Reshaping a nanobody against a Lar family restriction alleviation protein

A methionine sits on a helix of this small protein, with glutamates farther along the helix on either side and an acidic chain end beyond. The target is a Lar family restriction alleviation protein from Pseudomonadota, and the binder is a nanobody. All structures and binding effects described here are predicted by computation, not measured in a laboratory.

Target sequence: MNIRKVKFLEGAIVEPCPTCGNKAEFSIHSDQVGEDLCELWAACKCGHETPAGYRYKDVFGGCGDENVIMAISCWNEAIAGDE

Starting nanobody: QVQLVESGGGLVQAGGSLRLSCAVSGRTFRNRPMGWFRQAPGKEREFVAGILPLSTTTYVADSAKGRFTISRDNAKNSVYLQMDSLKPEDTALYYCAAARPGRGPDYSDPEVYDYWGQGTQVTVSS

In silico complex, binder last:
């Protein structure tokens, strides 16, 4: 399991943490769940996590900035809901 | 419910260009992986191009690299496919598709997408 700390600039599209209101400081967690398959999820600096994760394969470039964006996209959906 | 409506298809000469548009309903558009797929008669649906949410990151199928460009406009809730240097083999029904961010891992796989438009026909004459 790997953890990467990230800080979003003001105006980024990030749902506020429902526990503490944080929109800026998150950790991105990565865990290998299969061959060439990783699950990512975002956690608030206060420790609030969501159960939904983003899965990726190396075909999309590994754990780069795009995968951080996808983890935040999953955070946003978990907090704000689907349609 | 997410609704997708494609437009911009038509008849064009080989070497020509078309721009397809996809209007997407709902407040969650900015947060969705989006894709374009196509299906020619007697063939399976194939991935054409995809775009990640919240970014400008795009992926294009090998058959379309250098010729097709996907983009999105979050203010208009729209996705576009710019198709240049069109060939007769590009003739197909083109579909816009939307996914939820957690559906991956392979956004070139049509089974990952939950919502589909009705398609817009592109016909490229020689």
């Amino acid at each position: 399991m790997n953890i990467r700390k990230v800080k979003f600039l003001e105006g980024a599209i990030v749902e506020p943490c429902p526990t503490c209101g944080n929109k800026a400081e998150f950790s991105i967690h990565s865990d290998q769940v299969g061959e060439d398959l990783c699950e990512l999820w975002a956690a608030c600096k206060c420790g609030h996590e969501t159960p939904a994760g983003y899965r990726y394969k190396d075909v999309f470039g590994g754990c780069g900035d795009e995968n951080v964006i996808m983890a935040i996209s999953c955070w946003n959906e978990a907090i704000a809901g689907d349609e | 419910q997410v609704q997708l409506v494609e437009s911009g298809g038509g008849l064009v000469q080989a070497g020509g260009s078309l721009r397809l548009s996809c209007a997407v309903s709902g407040r969650t558009f900015r947060n969705r992986p989006m894709g374009w797929f196509r299906q020619a008669p007697g063939k399976e649906r194939e991935f054409v191009a995809g775009i990640l949410p919240l970014s400008t990151t795009t992926y294009v199928a090998d058959s379309a690299k250098g010729r097709f460009t996907i983009s999105r406009d979050n203010a208009k809730n729209s996705v576009y496919l710019q198709m240049d240097s069109l060939k007769p083999e590009d003739t197909a029904l083109y579909y816009c598709a939307a996914a939820r961010p957690g559906r991956g891992p392979d956004y070139s796989d049509p089974e990952v997408y939950d919502y589909w438009g009705q398609g817009t026909q592109v016909t490229v004459s020689s």

Residues are numbered sequentially along each chain, not by an antibody scheme. In the starting design, which is the first running best, CDR1 reaches the target's terminal D82 and E83. CDR2 covers the target's I13, I69 and M70, and CDR3 lies across its S73, C74 and E77.

The first variant combines T57R in CDR2 with P105M and Y115K in CDR3. In terms of predicted binding, it is a large step backward from the running best. Binder T57 rests against the target's E66, P105 against its Y56, and Y115 grazes its D82. Positive charges might seem suited to this acidic surface, but the variant cannot be placed reliably, so its new contacts are unknown.

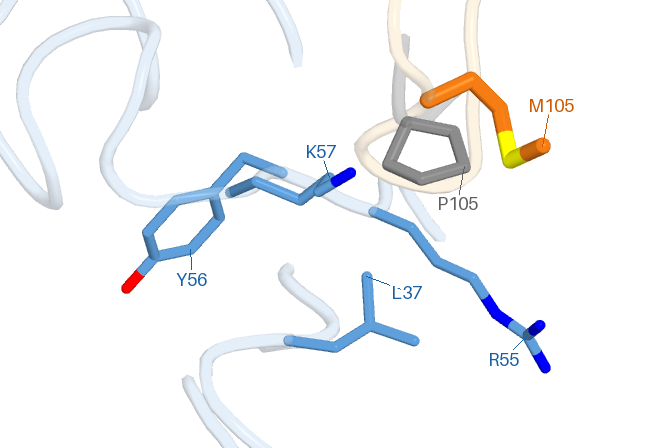
P105M, laid onto the earlier pose near target R55, Y56 and K57, with the old side chain gray, the new one orange and target residues blue. Dashes in these pictures mark polar contacts in a single prediction; only those that persist from model to model count as bonds in the text.

There is reason to expect that R27Y and P33D in CDR1, with R100E in CDR3, make binding much weaker. Binder R27 hydrogen-bonds through its backbone to target E83, P33 brushes target M70, and R100 forms a salt bridge with target E77. No dependable pose emerges, but a glutamate at position 100 would plausibly repel its former partner.

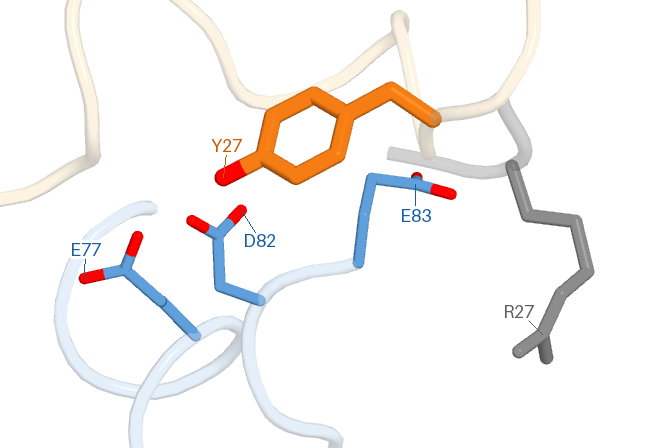
R27Y, laid onto the earlier pose near target E77, D82 and E83.

Engineered into the running best, L52A in CDR2 and G102E, G104N and Y107I in CDR3 are predicted to loosen binding greatly. Binder L52 leans on target E66, and Y107 on target Y54 and M70. The glycines skim the target, G102 at G53 and C74, and G104 at R55. The new arrangement is uncertain, though shrinking the large side chains and enlarging the glycines could both spoil the fit.

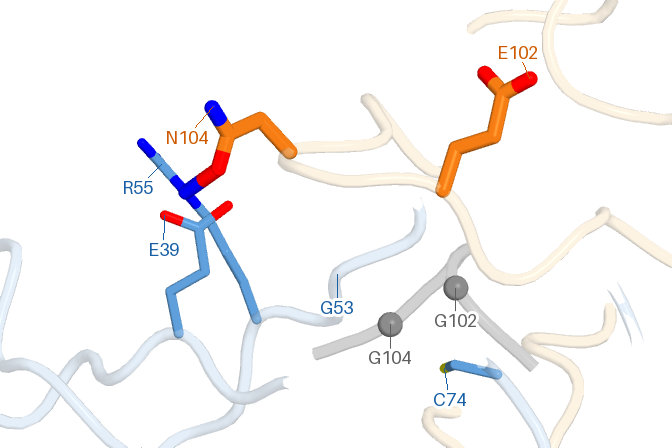
G102E and G104N near target G53, R55 and C74.

In terms of modelled binding, T57N in CDR2 with R100K and P105Y in CDR3 is a step backward. These changes disturb the contacts with target E66, E77 and Y56, respectively. Lysine keeps arginine's charge but has fewer ways to donate hydrogen bonds. Without a trustworthy pose, none of the changes can be singled out.

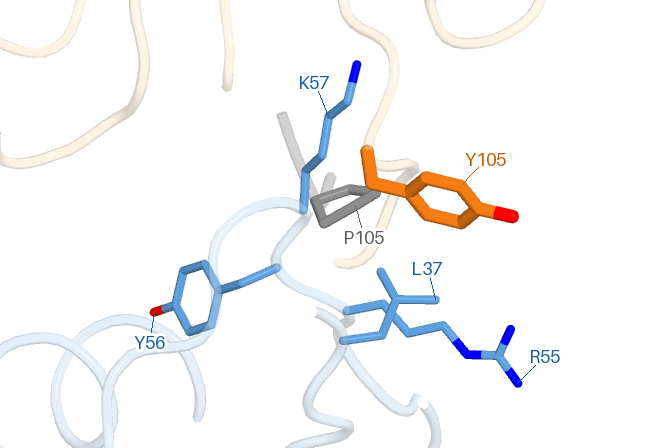
P105Y near target L37, R55, Y56 and K57.

There is reason to expect much weaker binding from P53R in CDR2 with P105F and D106S in CDR3. Binder P53 sits against target M70 and P105 against target Y56, while D106 has no lasting contact. The variant finds no clear placement. Removing the prolines may relax both loops, and arginine seems a poor partner for a nonpolar methionine.

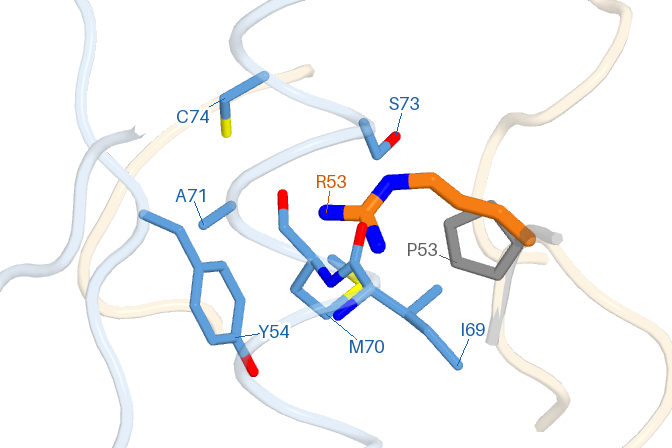
P53R, laid onto the earlier pose near target I69, M70 and S73.

Introduced into the running best, R32K in CDR1 and D106V in CDR3 loosen predicted binding. Binder R32 forms a salt bridge with target D82, and the shorter lysine may not reproduce it. D106 might instead matter to the shape of its loop. The pose is too uncertain to separate these possibilities.

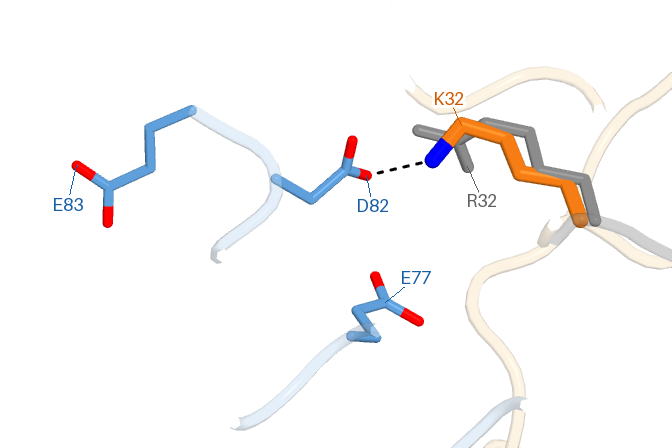
R32K near target E77, D82 and E83.

In terms of computed binding, P33T in CDR1, L54F and S55N in CDR2, and P105N in CDR3 together fall far behind the running best. Binder L54 nestles among target I13, I69 and S73. Binder P33 and S55 lightly touch target M70 and I69, respectively, and P105 meets target Y56. With no reliable structure for the variant, contacts cannot explain the loss.

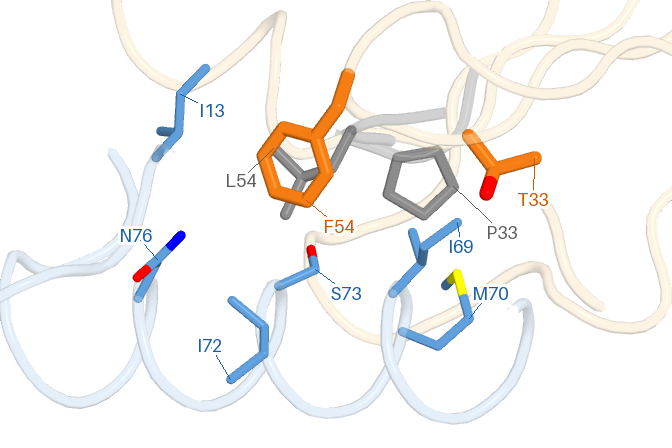
L54F and P33T near target I13, I69, M70 and S73.

There is reason to expect that L54F in CDR2, with R100Y, G102S and P105R in CDR3, makes binding stronger. Binder F54 keeps the leucine's partners, offering a broader nonpolar face to the target's isoleucines. Y100 stays against target E77 without the salt bridge. S102, where glycine hardly touched the target, meets target Y54 and hydrogen-bonds to E77 through both backbone and side chain, which may compensate. R105 leaves target Y56 and only grazes target K57 and D58.

All four changes are carried forward into the new running best. L54F also appears in the previous variant, a reminder that a combination's outcome is no verdict on each member.

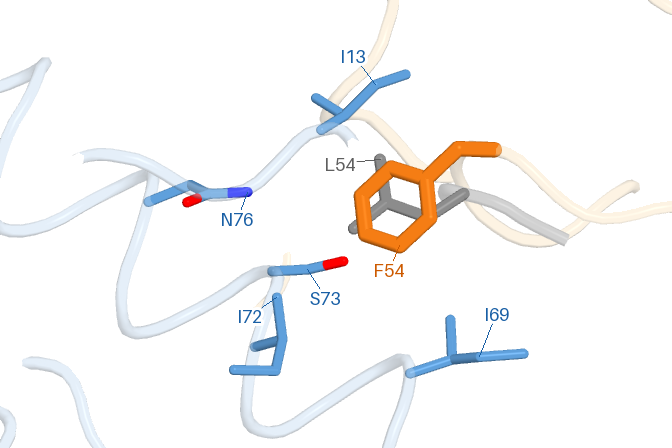
L54F near target I13, I69, I72 and S73.

Engineered into this running best, the CDR3 changes Y100R and Y107F tighten predicted binding. The restored R100 regains its salt bridge with target E77 and also reaches target D82. F107 keeps the tyrosine's contact with target M70 and adds target Y56, a setting that plausibly suits a ring without a hydroxyl. Binder Y115 also gains a hydrogen bond to D82. Both changes are kept.

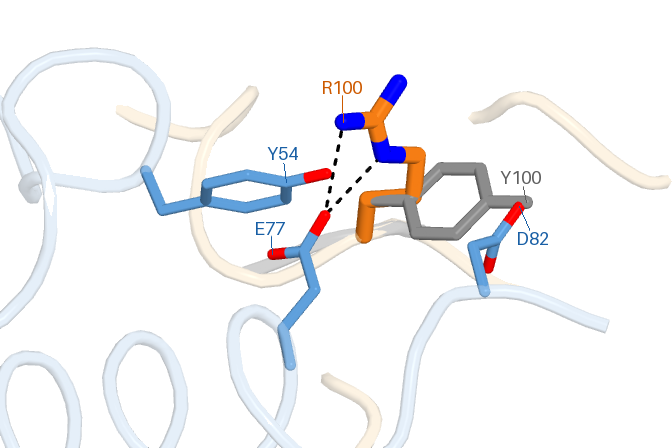
Y100R near target Y54, E77 and D82.

In terms of predicted binding, N31S in CDR1, Y59N at CDR2, and R100Y and S102T in CDR3 are a large step backward. Binder N31 hydrogen-bonds to target N76 and the backbone of S73, Y59 bonds to target E66, and R100 and S102 both engage target E77. The variant has no credible pose. The shorter residues at 31 and 59 may fall short of their partners, and threonine's extra methyl may crowd position 102.

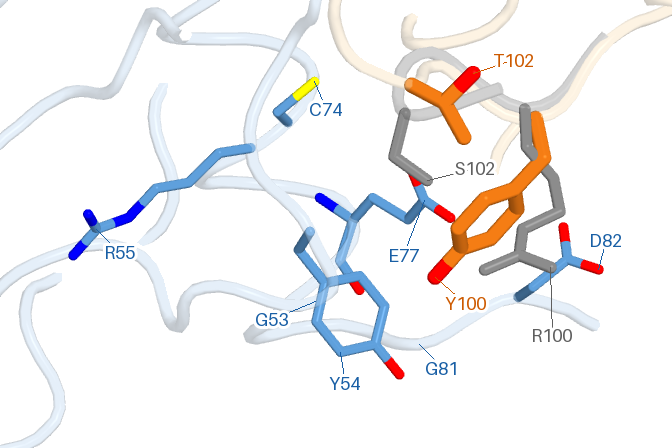
S102T and R100Y, laid onto the earlier pose near target Y54, E77 and D82.

There is reason to expect that T57I in CDR2 with P101D in CDR3 makes binding weaker. Binder I57 extends the threonine's contact with target E66 to D65 and I69. However, D101 gives up the proline's fit against target S73, C74 and E77 and puts a negative charge beside E77. The salt bridges from binder R32 and R100 disappear too. Repulsion probably outweighs the added contacts, although neither change is tested alone.

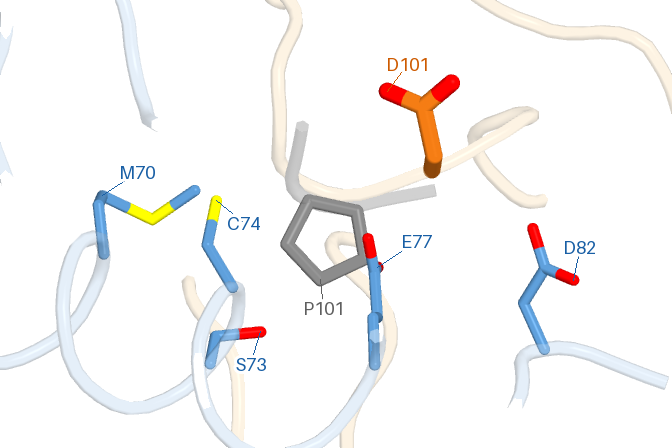
P101D near target S73, C74 and E77.

Built into the running best, T28S and R30W in CDR1 and G104E and Y115R in CDR3 are expected to loosen binding sharply. Binder T28 lies against target E83 and R30 against target I13. G104 skims target Y56 and K57, and Y115 hydrogen-bonds to target D82. Tryptophan's bulk or the added acid might be unwelcome, but the placement is too doubtful to tell.

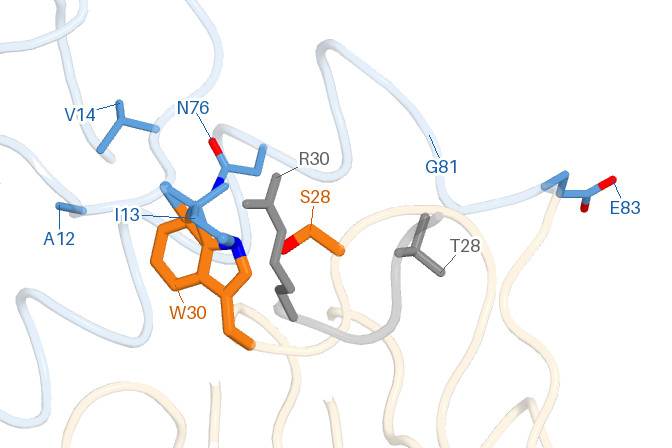
T28S and R30W near target I13, N76 and E83.

In terms of modelled binding, F54L in CDR2 with R105E in CDR3 is a major setback. In the running best, binder F54 touches target I13, I69, I72 and S73, whereas leucine retains only I13 and I69. E105 moves from the arginine's partners, target K57 and D58, to target L37 and R55. Binder R27 loses a salt bridge to E83, and Y59 its bond to E66. The ring probably fills its patch better, but the charge reversal may share responsibility.

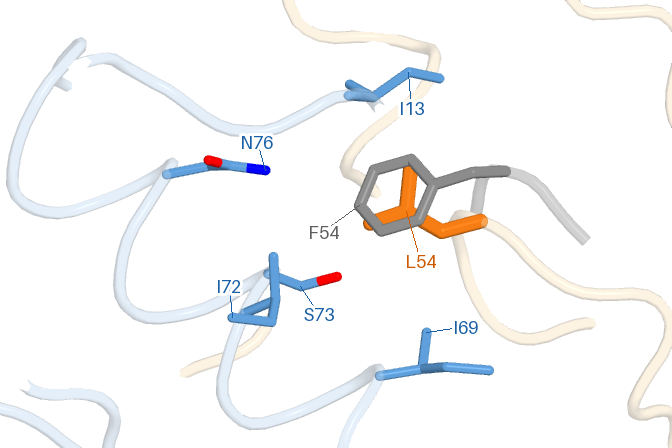
F54L near target I13, I69, I72 and S73.

There is reason to expect stronger binding from R30K in CDR1 with R100Y and G104L in CDR3. Binder K30 keeps the contact with target I13. Y100 stays against target E77 and D82, trading the E77 salt bridge for a hydrogen bond to D82. L104 reaches target M70, which the glycine did not, and binder L52 gains I69 and M70 while F107 leaves M70. Binder R27 exchanges its E83 salt bridge for a bond to the D82 backbone, and Y115 loses its bond to D82.

Better nonpolar cover for the methionine is a plausible source of the gain. All three changes enter the running best.

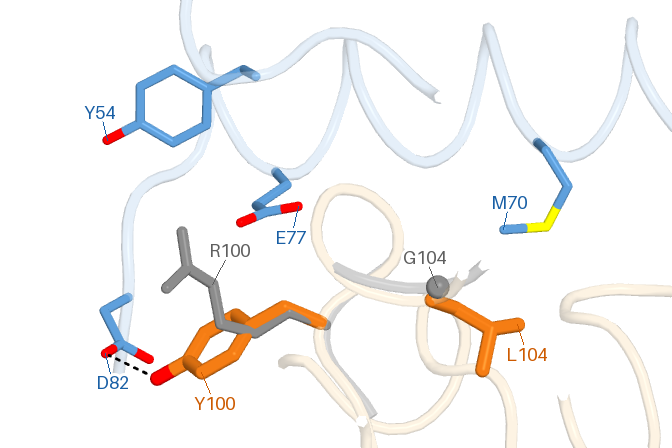
R100Y and G104L near target M70, E77 and D82.

Engineered into the running best, G26S and T28G in CDR1 and L52M in CDR2 greatly loosen predicted binding. Binder S26 grazes target E83 just as glycine did, and M52 keeps the leucine's contacts with target E66, I69 and M70. G28, however, loses the threonine's close fit and hydrogen bonds to E83, and binder R27 lets go of the target backbone at A80 and D82. The weakened hold on the target's tail is the likeliest cause.

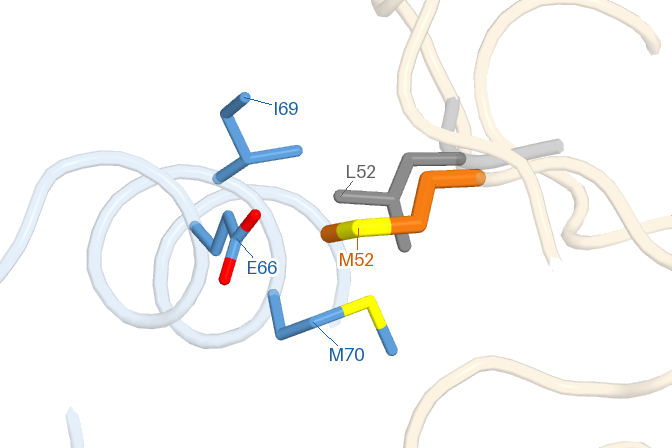
L52M near target E66, I69 and M70.

In terms of computed binding, R27G in CDR1 with L52V and Y59D at CDR2 is a large step backward. G27 loses the arginine's hydrogen bonds to target A80, D82 and E83. The smaller V52 keeps target M70 and finds F60, but leaves E66 and I69. D59 has no stable contact, probably being too short and too acidic to replace the tyrosine's bond to target E66. Binder T28 also loses its backbone bond to E83, and P101 its contact with E77.

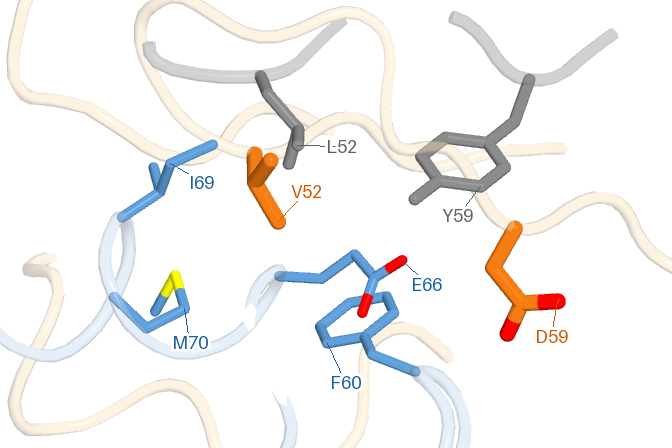
L52V and Y59D near target F60, E66, I69 and M70.

The best design overall is therefore the variant that introduced R30K, R100Y and G104L. Relative to the start it carries R30K, L54F, R100Y, G102S, G104L, P105R and Y107F. It is predicted to bind far better, with a confidently modelled interface.

Final nanobody: QVQLVESGGGLVQAGGSLRLSCAVSGRTFKNRPMGWFRQAPGKEREFVAGILPFSTTTYVADSAKGRFTISRDNAKNSVYLQMDSLKPEDTALYYCAAAYPSRLRDFSDPEVYDYWGQGTQVTVSS

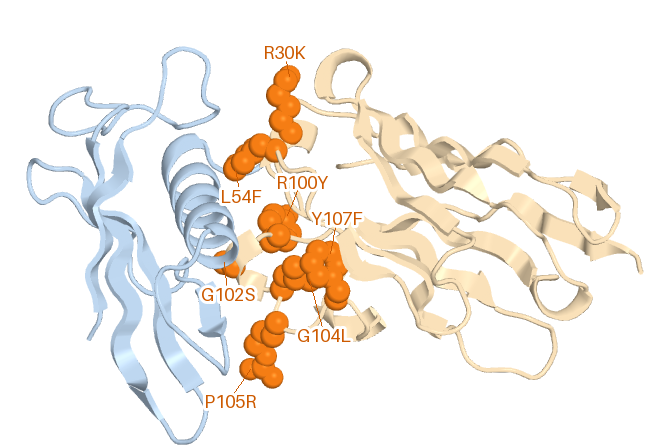
The final complex, with the target pale blue, the binder pale orange and side chains that differ from the start as orange spheres.

The predictions favor nonpolar cover for the target's I13, I69 and M70, supplied by leucines at binder positions 52 and 104, proline at 53 and phenylalanine at 54. Around this patch they favor hydrogen-bond donors: binder Y59 for target E66, N31 for S73 and N76, and a small serine at 102 for E77, next to the uncharged P101. Binder R27, T28 and R32 hold the target's acidic tail. Position 100 accepts arginine or tyrosine, depending on the accompanying changes.

The predictions argue against acids near target E66 and E77, and against trimming the side chains that grip the tail or cover the helix. Because the changes always come in groups, these preferences are inferences from combinations rather than verdicts on single residues.